The starting design is an 85-residue minibinder modelled against a DUF2922 domain-containing protein from an unclassified Lactobacillus.

Target sequence: MATKVLKLTFENSKGKKNSLTIQKPKNGLDEATVKAAMQKIAAADVFEKEEISLYHKVVGAKYYTTDSEEIFTTEDKDAE

Starting binder sequence: SKKKITLKEFKAKYGSTFDDLIQIVKDLDDGGDDEDDEDDDDDNIDLKSLLKMFLDNIAKKYEFDDEAKEYYDYLRDKVKEFLNQ

The two are predicted to dock like this:
Amino acid sequence: MATKVLKLTFENSKGKKNSLTIQKPKNGLDEATVKAAMQKIAAADVFEKEEISLYHKVVGAKYYTTDSEEIFTTEDKDAE
Amino acid sequence: SKKKITLKEFKAKYGSTFDDLIQIVKDLDDGGDDEDDEDDDDDNIDLKSLLKMFLDNIAKKYEFDDEAKEYYDYLRDKVKEFLNQ
Repeated sequence: MATKVLKLTFENSKGKKNSLTIQKPKNGLDEATVKAAMQKIAAADVFEKEEISLYHKVVGAKYYTTDSEEIFTTEDKDAE
Repeated sequence: SKKKITLKEFKAKYGSTFDDLIQIVKDLDDGGDDEDDEDDDDDNIDLKSLLKMFLDNIAKKYEFDDEAKEYYDYLRDKVKEFLNQ
């Protein structure tokens, strides 16, 4: 079954990439809506750990779609 | 040592940020049944977890007076209620 997530990518204050993921995002979100949300998260100034601002710089956002087709399994059907 | 924060300071510093975070989740998330904790990467956090991290980080930074503690607990209850929908 196909899944679609939204990944919001930030850079922390040490230059390392950090992401926030929405597992069931709304479809068709536009740049203005997503960028405004990310800018508010970056401006919140509360997501700081040991002098590192976790969401220091907005980098970008994308939908990420995963689709898989089972060829076979040796396991009984279980709840994922 | 932690700094003490009053209710007035708490609301002034974090009240609008809390409202913004709730609205961000509402604006981006379609809702539903994603209660599984599926990511254990430090570099990739589910957006809804920001609400808890926000409150946890405030509690790590500050010592609350009685009124601020009541407000903090109210916000934790609101987050729990919001995420349980």

The binder's first helix lies against the target's Ala37, Lys40, Ile41, Val46 and Phe47. An acidic loop follows, making backbone hydrogen bonds with the target's Ser19, Thr21 and Lys24, and the second helix returns to the surface around the target's Leu20, Val46 and Phe47.

All structures and changes in binding described here are predictions, and none has been measured. Mutations are always in the binder, and each mutant is built on and compared with the reference, the best design so far.

What happens with isoleucine in place of Leu50, which touches the target's Leu20, Ile41, Phe47 and Tyr55, and phenylalanine in place of Asn57, which hydrogen-bonds to the backbone of its Val46?

The pair is computed to be favorable and becomes the reference. Ile50 keeps the target's Leu20 and Phe47, while Phe57 lies against its Val46 and Glu48. Burying a ring may be worth more than an exposed hydrogen bond, though this mutant alone cannot separate the mutations.

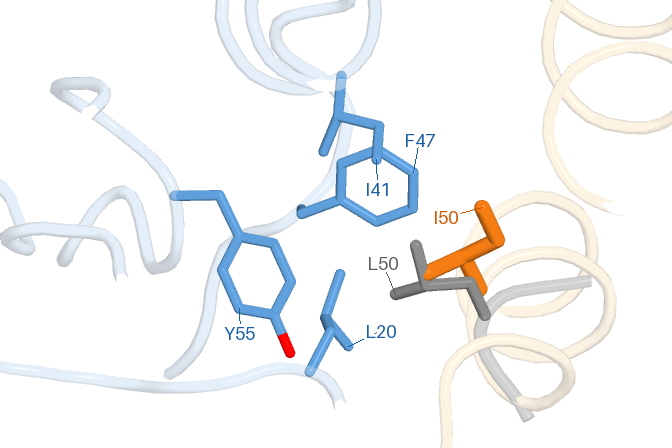
Isoleucine replaces Leu50 near the target's Leu20, Ile41, Phe47 and Tyr55, with the old side chain gray, the new one orange and the target blue. Only one of the repeated predictions is pictured each time, with dashes for its possible hydrogen bonds; the text goes by what most predictions agree on, which may be fewer bonds.

How does the binder fare with alanine in place of Leu21, valine of Leu28, glutamate of Asp29 and valine of Met53? On the target, Leu21 touches Phe47; Leu28 touches Ile22, Leu29, Val34 and Ala37; Asp29 touches Ile22; and Met53 touches Phe47 and Tyr55.

This mutant is computed to be strongly unfavorable. Glu29 adds the target's Lys24, but Ala21 loses Phe47, Val28 loses Val34 and Ala37, and Val53 loses Tyr55. Shortening several nonpolar side chains probably leaves the interface underfilled.

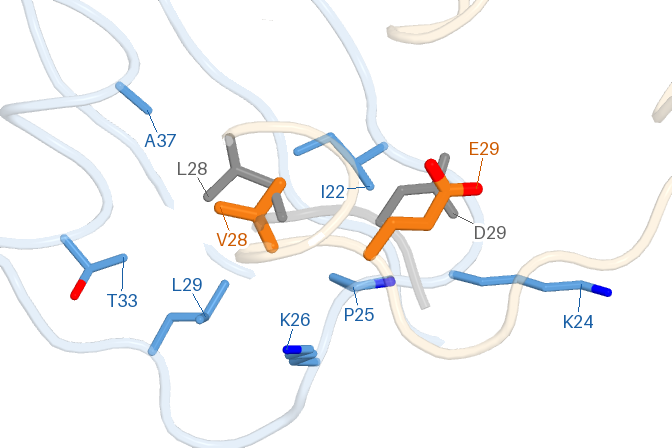
Valine and glutamate replace Leu28 and Asp29 near the target's Ile22, Lys24, Leu29 and Ala37.

What about lysine in place of Ser16, which is off the interface, and leucine in place of Ile50, which touches the target's Leu20 and Phe47?

Predicted binding is about the same, and the reference stays. Lys16 makes no lasting contact, and Leu50 regains the target's Ile41 and Tyr55. Either isomer seems to serve, which suggests that Phe57 supplied the earlier gain.

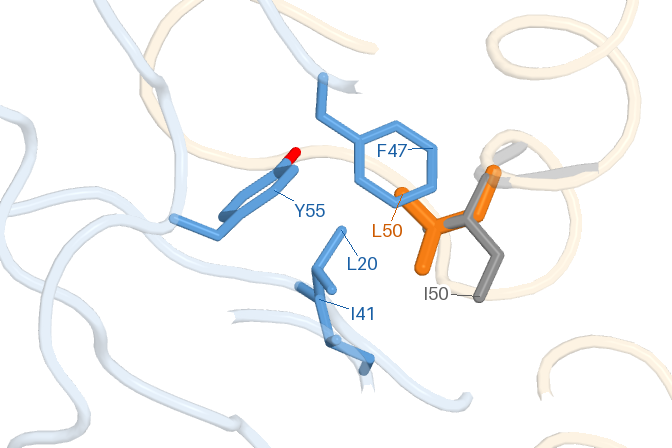
Leucine replaces Ile50 near the target's Leu20, Ile41, Phe47 and Tyr55.

What comes of isoleucine in place of Thr17, proline of Ile45, serine of Asp46 and isoleucine of Val79? Thr17 grazes the target's Ala44, Ile45 touches its Leu20 and bonds to the Ser19 and Thr21 backbone, Asp46 brushes Leu20, Thr21 and Gln23, and Val79 is off the interface.

Together they are computed to be favorable, and all are carried into the new reference. Ile17 rests on the target's Ala44 and Val46. Pro45, lacking a backbone NH, loses the Ser19 bond but keeps Leu20 and Thr21. Ser46 remains peripheral and Ile79 makes no contact. Added nonpolar contact and a stiffer loop are both plausible causes.

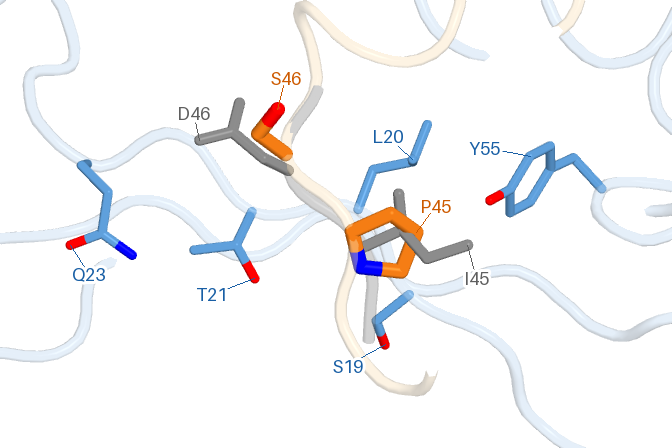
Proline and serine replace Ile45 and Asp46 near the target's Ser19, Leu20, Thr21 and Gln23.

What follows from glutamate in place of Ile24, which meets the target's Ala37, Lys40 and Ile41, and tryptophan in place of Asp30, which touches its Lys24 and Lys26?

The change is computed to be very unfavorable. Glu24 loses the target's Ile41, and Trp30 loses its Lys26 while keeping a backbone bond to Lys24. A charge on a largely nonpolar helix face is a likely cost, although the tryptophan may contribute.

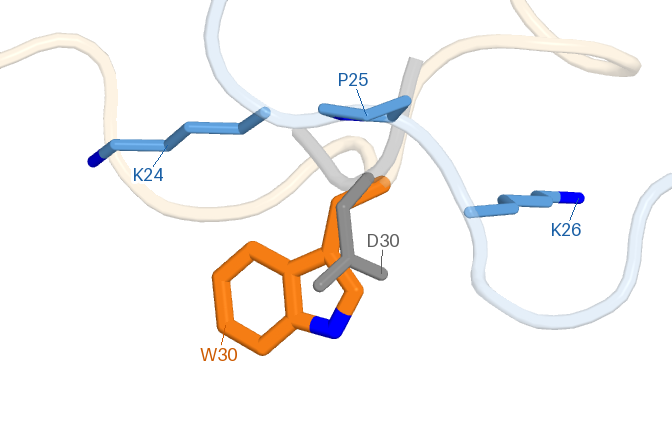
Tryptophan replaces Asp30 near the target's Lys24, Pro25 and Lys26.

Consider phenylalanine in place of Leu47, which touches the target's Ile22 and bonds to its Thr21 backbone, and tyrosine in place of Phe54, which touches its Val46. What results?

A strongly unfavorable change is computed. The binder's new Phe47 reaches the target's Leu8, Leu20 and Ile22, but both its own and Pro45's backbone bonds to Thr21 disappear. Tyr54 still meets Val46. The larger ring at 47 may pry the binder away from the target's strand.

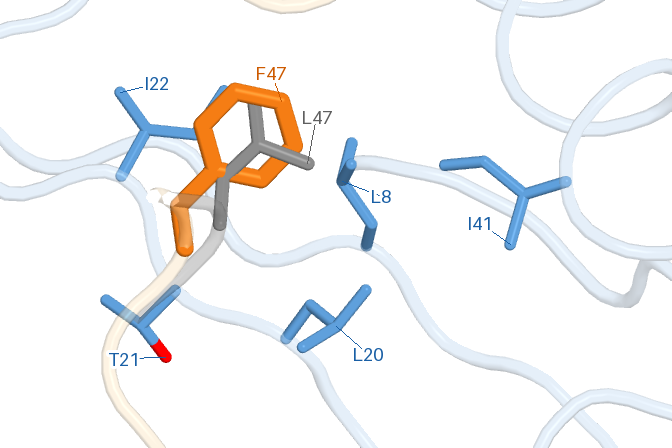
Phenylalanine replaces Leu47 near the target's Leu8, Leu20, Thr21 and Ile22.

What is the effect of glycine in place of Pro45, which rests on the target's Leu20, and lysine in place of Phe54, beside its Val46?

These mutations are computed to be markedly unfavorable. Gly45 keeps the bond to the target's Thr21 but loses Leu20, Lys54 only skims the surface, and the binder's Phe57 comes off Val46. A looser loop and a charge at a nonpolar patch could both be responsible.

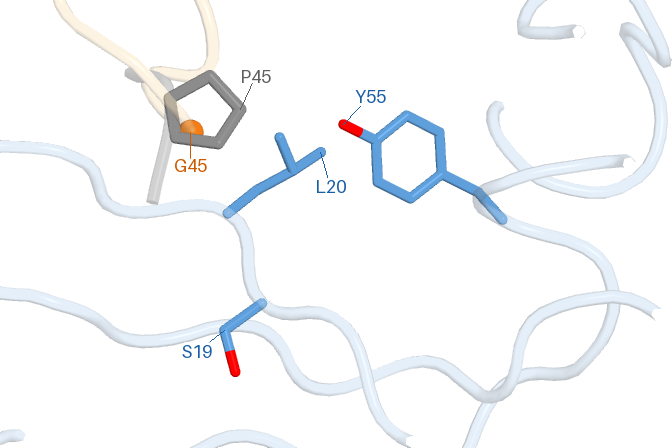
Glycine replaces Pro45 near the target's Ser19, Leu20 and Tyr55.

What if threonine stands in place of Ile17, arginine of Lys26, threonine of Ile50 and glutamate of Phe57? On the target, Ile17 touches Ala44 and Val46; the binder's Lys26 grazes the target's own Lys26; Ile50 now touches Leu20, Ile41 and Phe47; and Phe57 touches Val46 and Glu48.

The computed effect is heavily unfavorable. Arg26 gains a hydrogen bond to the target's Lys26, but Thr17 loses Ala44, Thr50 loses Ile41, and Glu57 leaves the interface. Less nonpolar surface is probably buried, and the target's Glu48 may repel Glu57.

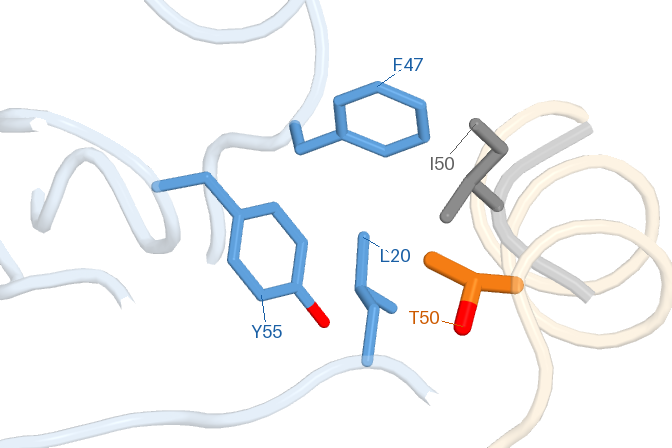
Threonine replaces Ile50 near the target's Leu20, Phe47 and Tyr55, with the old binder laid onto the new pose.

How do methionine in place of Leu28, set among the target's Ile22, Leu29, Val34 and Ala37, and proline in place of Asp39, which brushes its Gln23, compare?

They are computed to be roughly neutral and are not kept. Met28 trades the target's Ala37 for Leu8 and retains the backbone bond to its Lys26, while Pro39 makes no lasting contact. The pocket appears to accept another long nonpolar side chain.

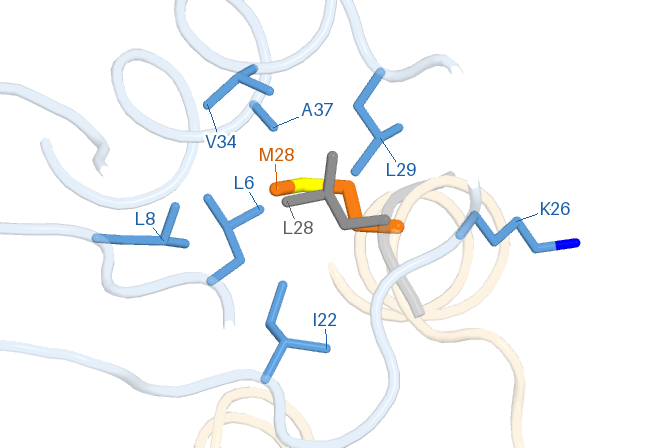
Methionine replaces Leu28 near the target's Leu8, Ile22, Leu29, Val34 and Ala37.

And what of serine in place of the binder's Lys26, which grazes the target's Lys26, and glutamine in place of Asp30, which touches that lysine and Lys24?

Little change is computed, so the reference stands. Ser26 hydrogen-bonds to the target's Lys26, and Gln30 adds a bond to its Pro25 backbone, while the binder's Ile17 loses Ala44. Such exposed bonds may gain little over bonds to water.

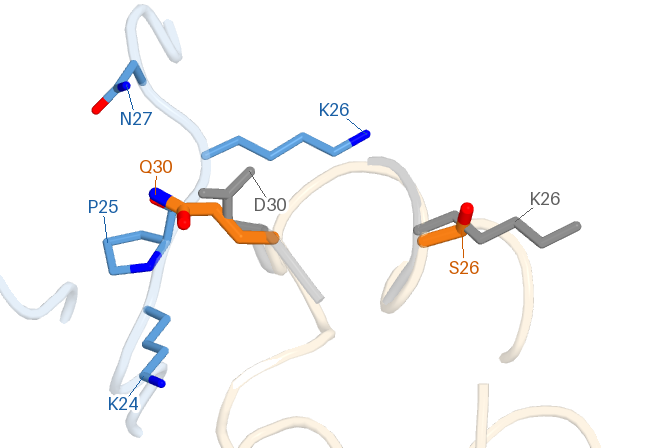
Serine and glutamine replace the binder's Lys26 and Asp30 near the target's Lys24, Pro25 and Lys26.

What happens with leucine in place of each of Ile17, Lys26 and Asp34, and methionine in place of Phe57? Ile17 touches the target's Ala44 and Val46, Lys26 skims its Lys26, Asp34 meets its Lys24, and Phe57 covers its Val46 and Glu48.

This mutant is computed to be unfavorable. Leu17 keeps both partners and Leu26 bonds to the target's Lys26, but Leu34 loses Lys24 and Met57 exchanges Glu48 for Phe47. Losing the ring, or the acid beside a lysine, may account for it.

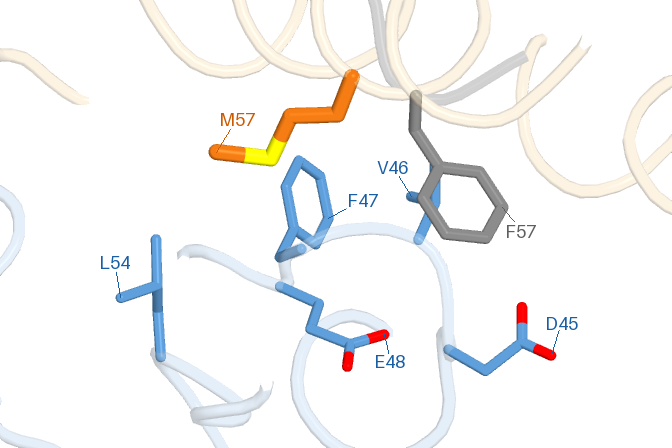
Methionine replaces Phe57 near the target's Val46, Phe47 and Glu48.

What about histidine in place of Pro45, glycine of Ser46, lysine of Ile50 and leucine of Phe57? Pro45 and Ser46 adjoin the target's Leu20 and Thr21, Ile50 touches its Leu20, Ile41 and Phe47, and Phe57 its Val46 and Glu48.

The set is computed to be strongly unfavorable. His45 and Gly46 only brush the strand, the backbone bonds to the target's Thr21 vanish, and Leu57 loses contact. Lys50 swaps Ile41 for Tyr55 and brings a charge among nonpolar residues, probably adding to the cost.

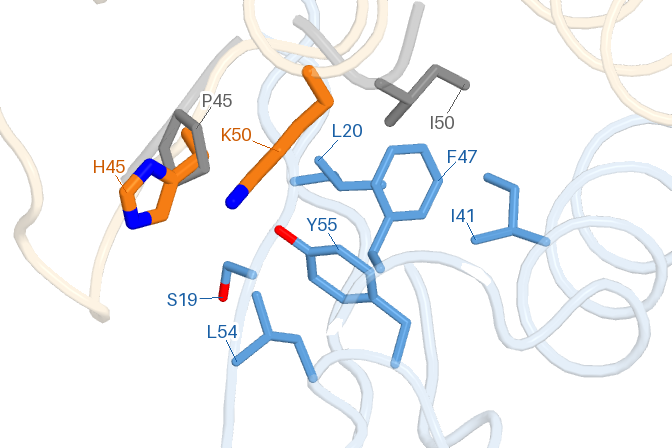
Histidine and lysine replace Pro45 and Ile50 near the target's Ser19, Leu20, Ile41, Phe47 and Tyr55.

How does the design respond to leucine in place of Ile24, alanine of Asp30, asparagine of Asp34 and serine of Ile50? Ile24 touches the target's Ala37, Lys40 and Ile41, both aspartates touch its Lys24, and Ile50 sits among its Leu20, Ile41 and Phe47.

The result is computed to be very unfavorable. Leu24 loses the target's Lys40, and Ala30 and Asn34 have less contact with Lys24. Ser50 hydrogen-bonds to Tyr55 but gives up its nonpolar contacts, and that unfilled space is a likely contributor.

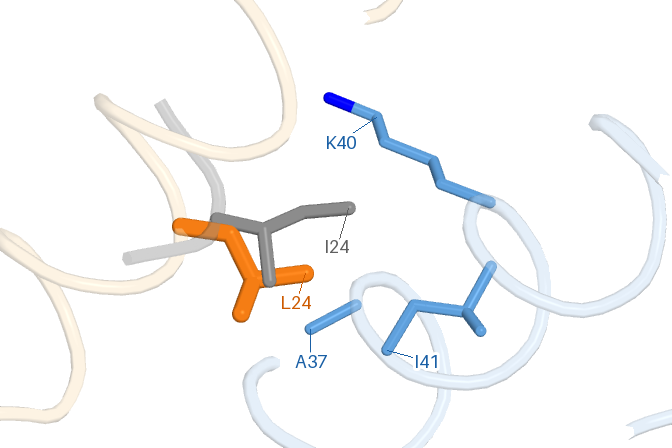
Leucine replaces Ile24 near the target's Ala37, Lys40 and Ile41.

What comes of glutamate in place of Asp34, next to the target's Lys24, and asparagine in place of Asp39, which grazes its Gln23?

Computed binding hardly moves, and neither is kept. Glu34 still meets the target's Lys24, and Asn39 has no lasting partner. Either acid apparently suits position 34, while 39 seems to matter little.

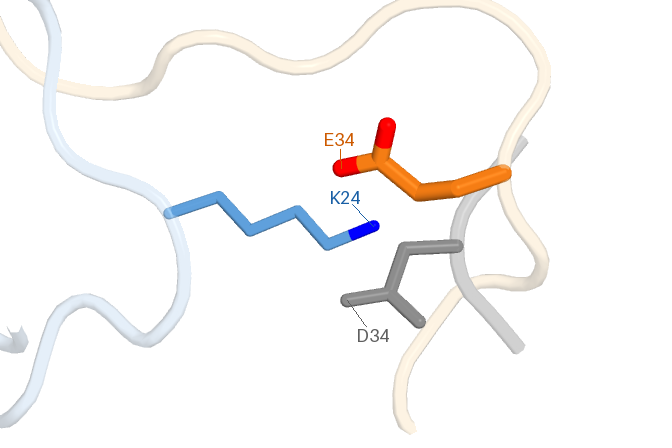
Glutamate replaces Asp34 near the target's Lys24.

What follows from arginine in place of Asp30, beside the target's Lys24 and Lys26, and valine in place of Ile50, against its Leu20, Ile41 and Phe47?

The pair is computed to be unfavorable. Arg30 makes the same contacts as the tolerated glutamine, but puts a positive charge by the target's lysines. Val50 no longer reaches Ile41. Repulsion, poorer filling or both could explain the decline.

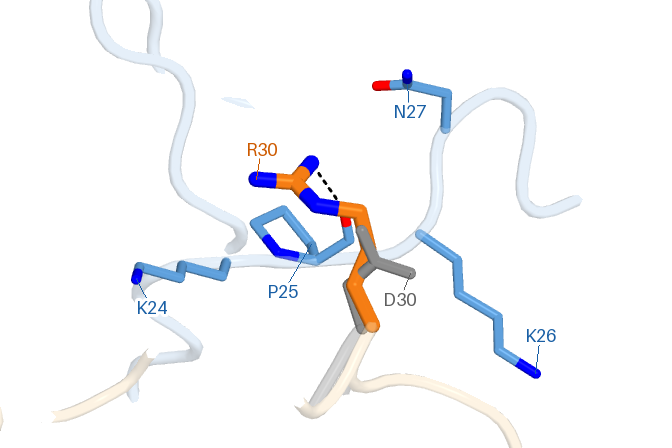
Arginine replaces Asp30 near the target's Lys24, Pro25 and Lys26.

What is the effect of phenylalanine in place of Leu21, which touches the target's Phe47, and arginine in place of Phe54, which touches its Val46?

They are computed to be sharply unfavorable. Phe21 adds the target's Ile41 and Ala44, and Arg54 bonds to its Val46 backbone, yet Pro45 loses Leu20, Ile50 loses Ile41 and Met53 loses Phe47. The new side chains may displace their neighbors, and arginine again brings charge to a nonpolar patch.

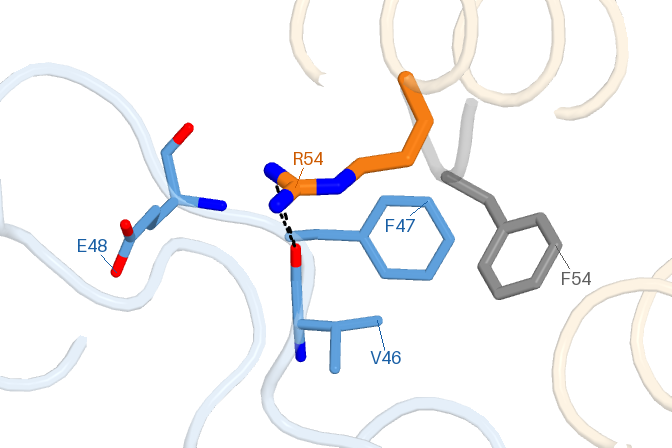
Arginine replaces Phe54 near the target's Val46, Phe47 and Glu48.

What if glutamine stands in place of Ile17, histidine of Leu28, lysine of Asp34 and asparagine of Pro45? On the target, Ile17 touches Ala44 and Val46, Leu28 the pocket between Ile22 and Ala37, Asp34 touches Lys24, and Pro45 touches Leu20.

An unfavorable change is computed. Gln17 only grazes its partners, His28 loses the target's Ile22 and Ala37, Lys34 loses Lys24, and Asn45 loses Leu20. A new salt bridge from Asp30 to the target's Lys26 apparently cannot repay the lost packing.

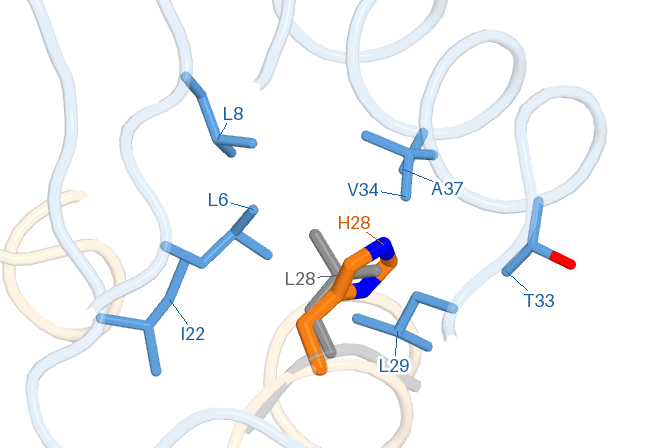
Histidine replaces Leu28 near the target's Ile22, Leu29, Val34 and Ala37.

How about tryptophan in place of Tyr14, glutamate of Asp20, and leucine of both Lys26 and Pro45? These touch the target's Val46, Lys40, Lys26 (lightly) and Leu20, respectively.

The combination is computed to be unfavorable. Trp14 keeps the target's Val46, Leu26 stays marginal, and Leu45 restores the backbone bond to Ser19 but loses Leu20. Glu20 only skims Lys40, and the binder's Ile17 loses Ala44 and Val46. Weaker contact along the first helix may outweigh the added hydrogen bonding.

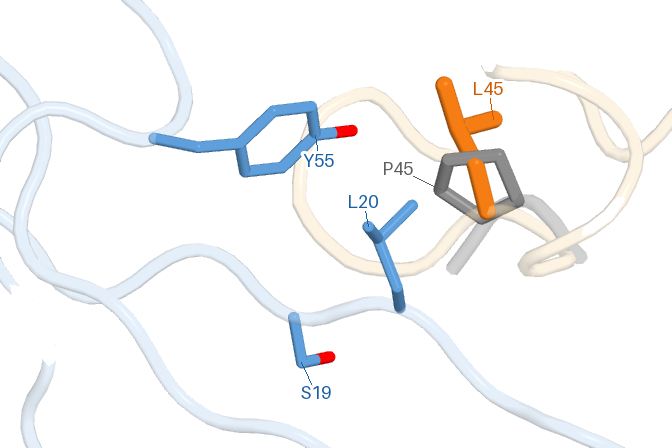
Leucine replaces Pro45 near the target's Ser19, Leu20 and Tyr55.

What happens with proline in place of Asp20, which touches the target's Lys40, and aspartate in place of Leu47, which touches its Ile22 and bonds to its Thr21 backbone?

This mutant is computed to be strongly unfavorable. Pro20 loses the target's Lys40, and Asp47 merely brushes Thr21 and Ile22, without the backbone bond. Proline may distort the first helix, and a carboxylate is a poor match for Ile22.

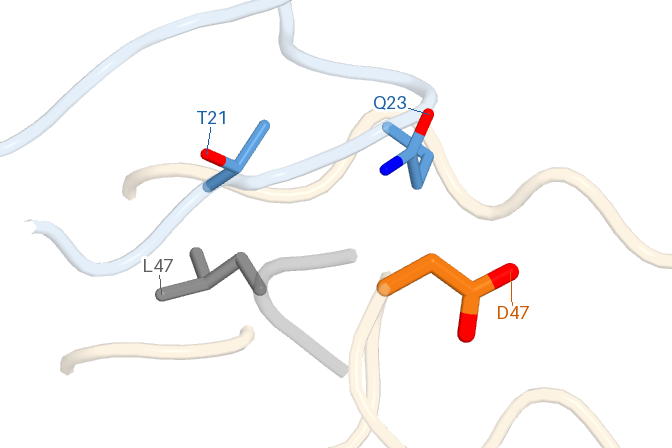
Aspartate replaces Leu47 near the target's Thr21 and Gln23, with the old binder laid onto the new pose.

The best design overall carries Ile17, Pro45, Ser46, Ile50, Phe57 and Ile79. It is predicted to bind better than the start, with a confidently modelled interface.

Final binder sequence: SKKKITLKEFKAKYGSIFDDLIQIVKDLDDGGDDEDDEDDDDDNPSLKSILKMFLDFIAKKYEFDDEAKEYYDYLRDKIKEFLNQ

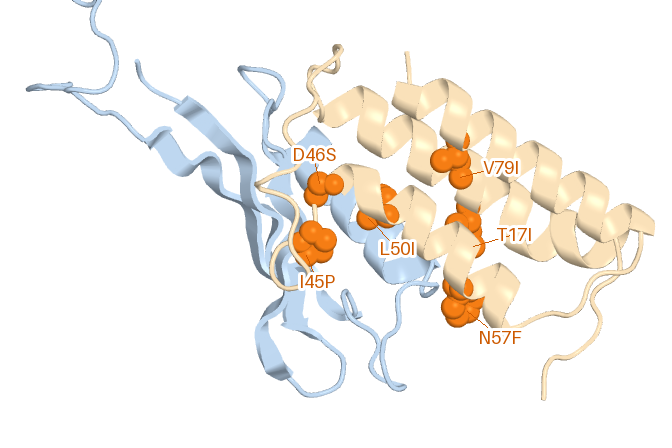
The final complex shows the target in pale blue, the binder in pale orange and the side chains that differ from the start as orange spheres.

The predictions favor a binder that covers this target's nonpolar surface with well-fitted side chains, although most positions were changed only in combination. Around the target's Ala44, Val46 and Phe47, they favor isoleucine at binder position 17, leucine at 21, methionine at 53 and phenylalanine at 54 and 57. They favor isoleucine at 24 against the target's Ala37 and Ile41, leucine or methionine at 28 by its Ile22 and Val34, and isoleucine or leucine at 50 by its Leu20.

Pro45 and Leu47 hold the binder's backbone against the target's Thr21, and acids at binder positions 20, 30 and 34 suit the target's lysines, with glutamine tolerated at 30. The predictions argue against shrinking or charging the nonpolar positions, forcing rings into 21 or 47, putting positive charge beside the target's Lys24, and giving up packing for extra hydrogen bonds.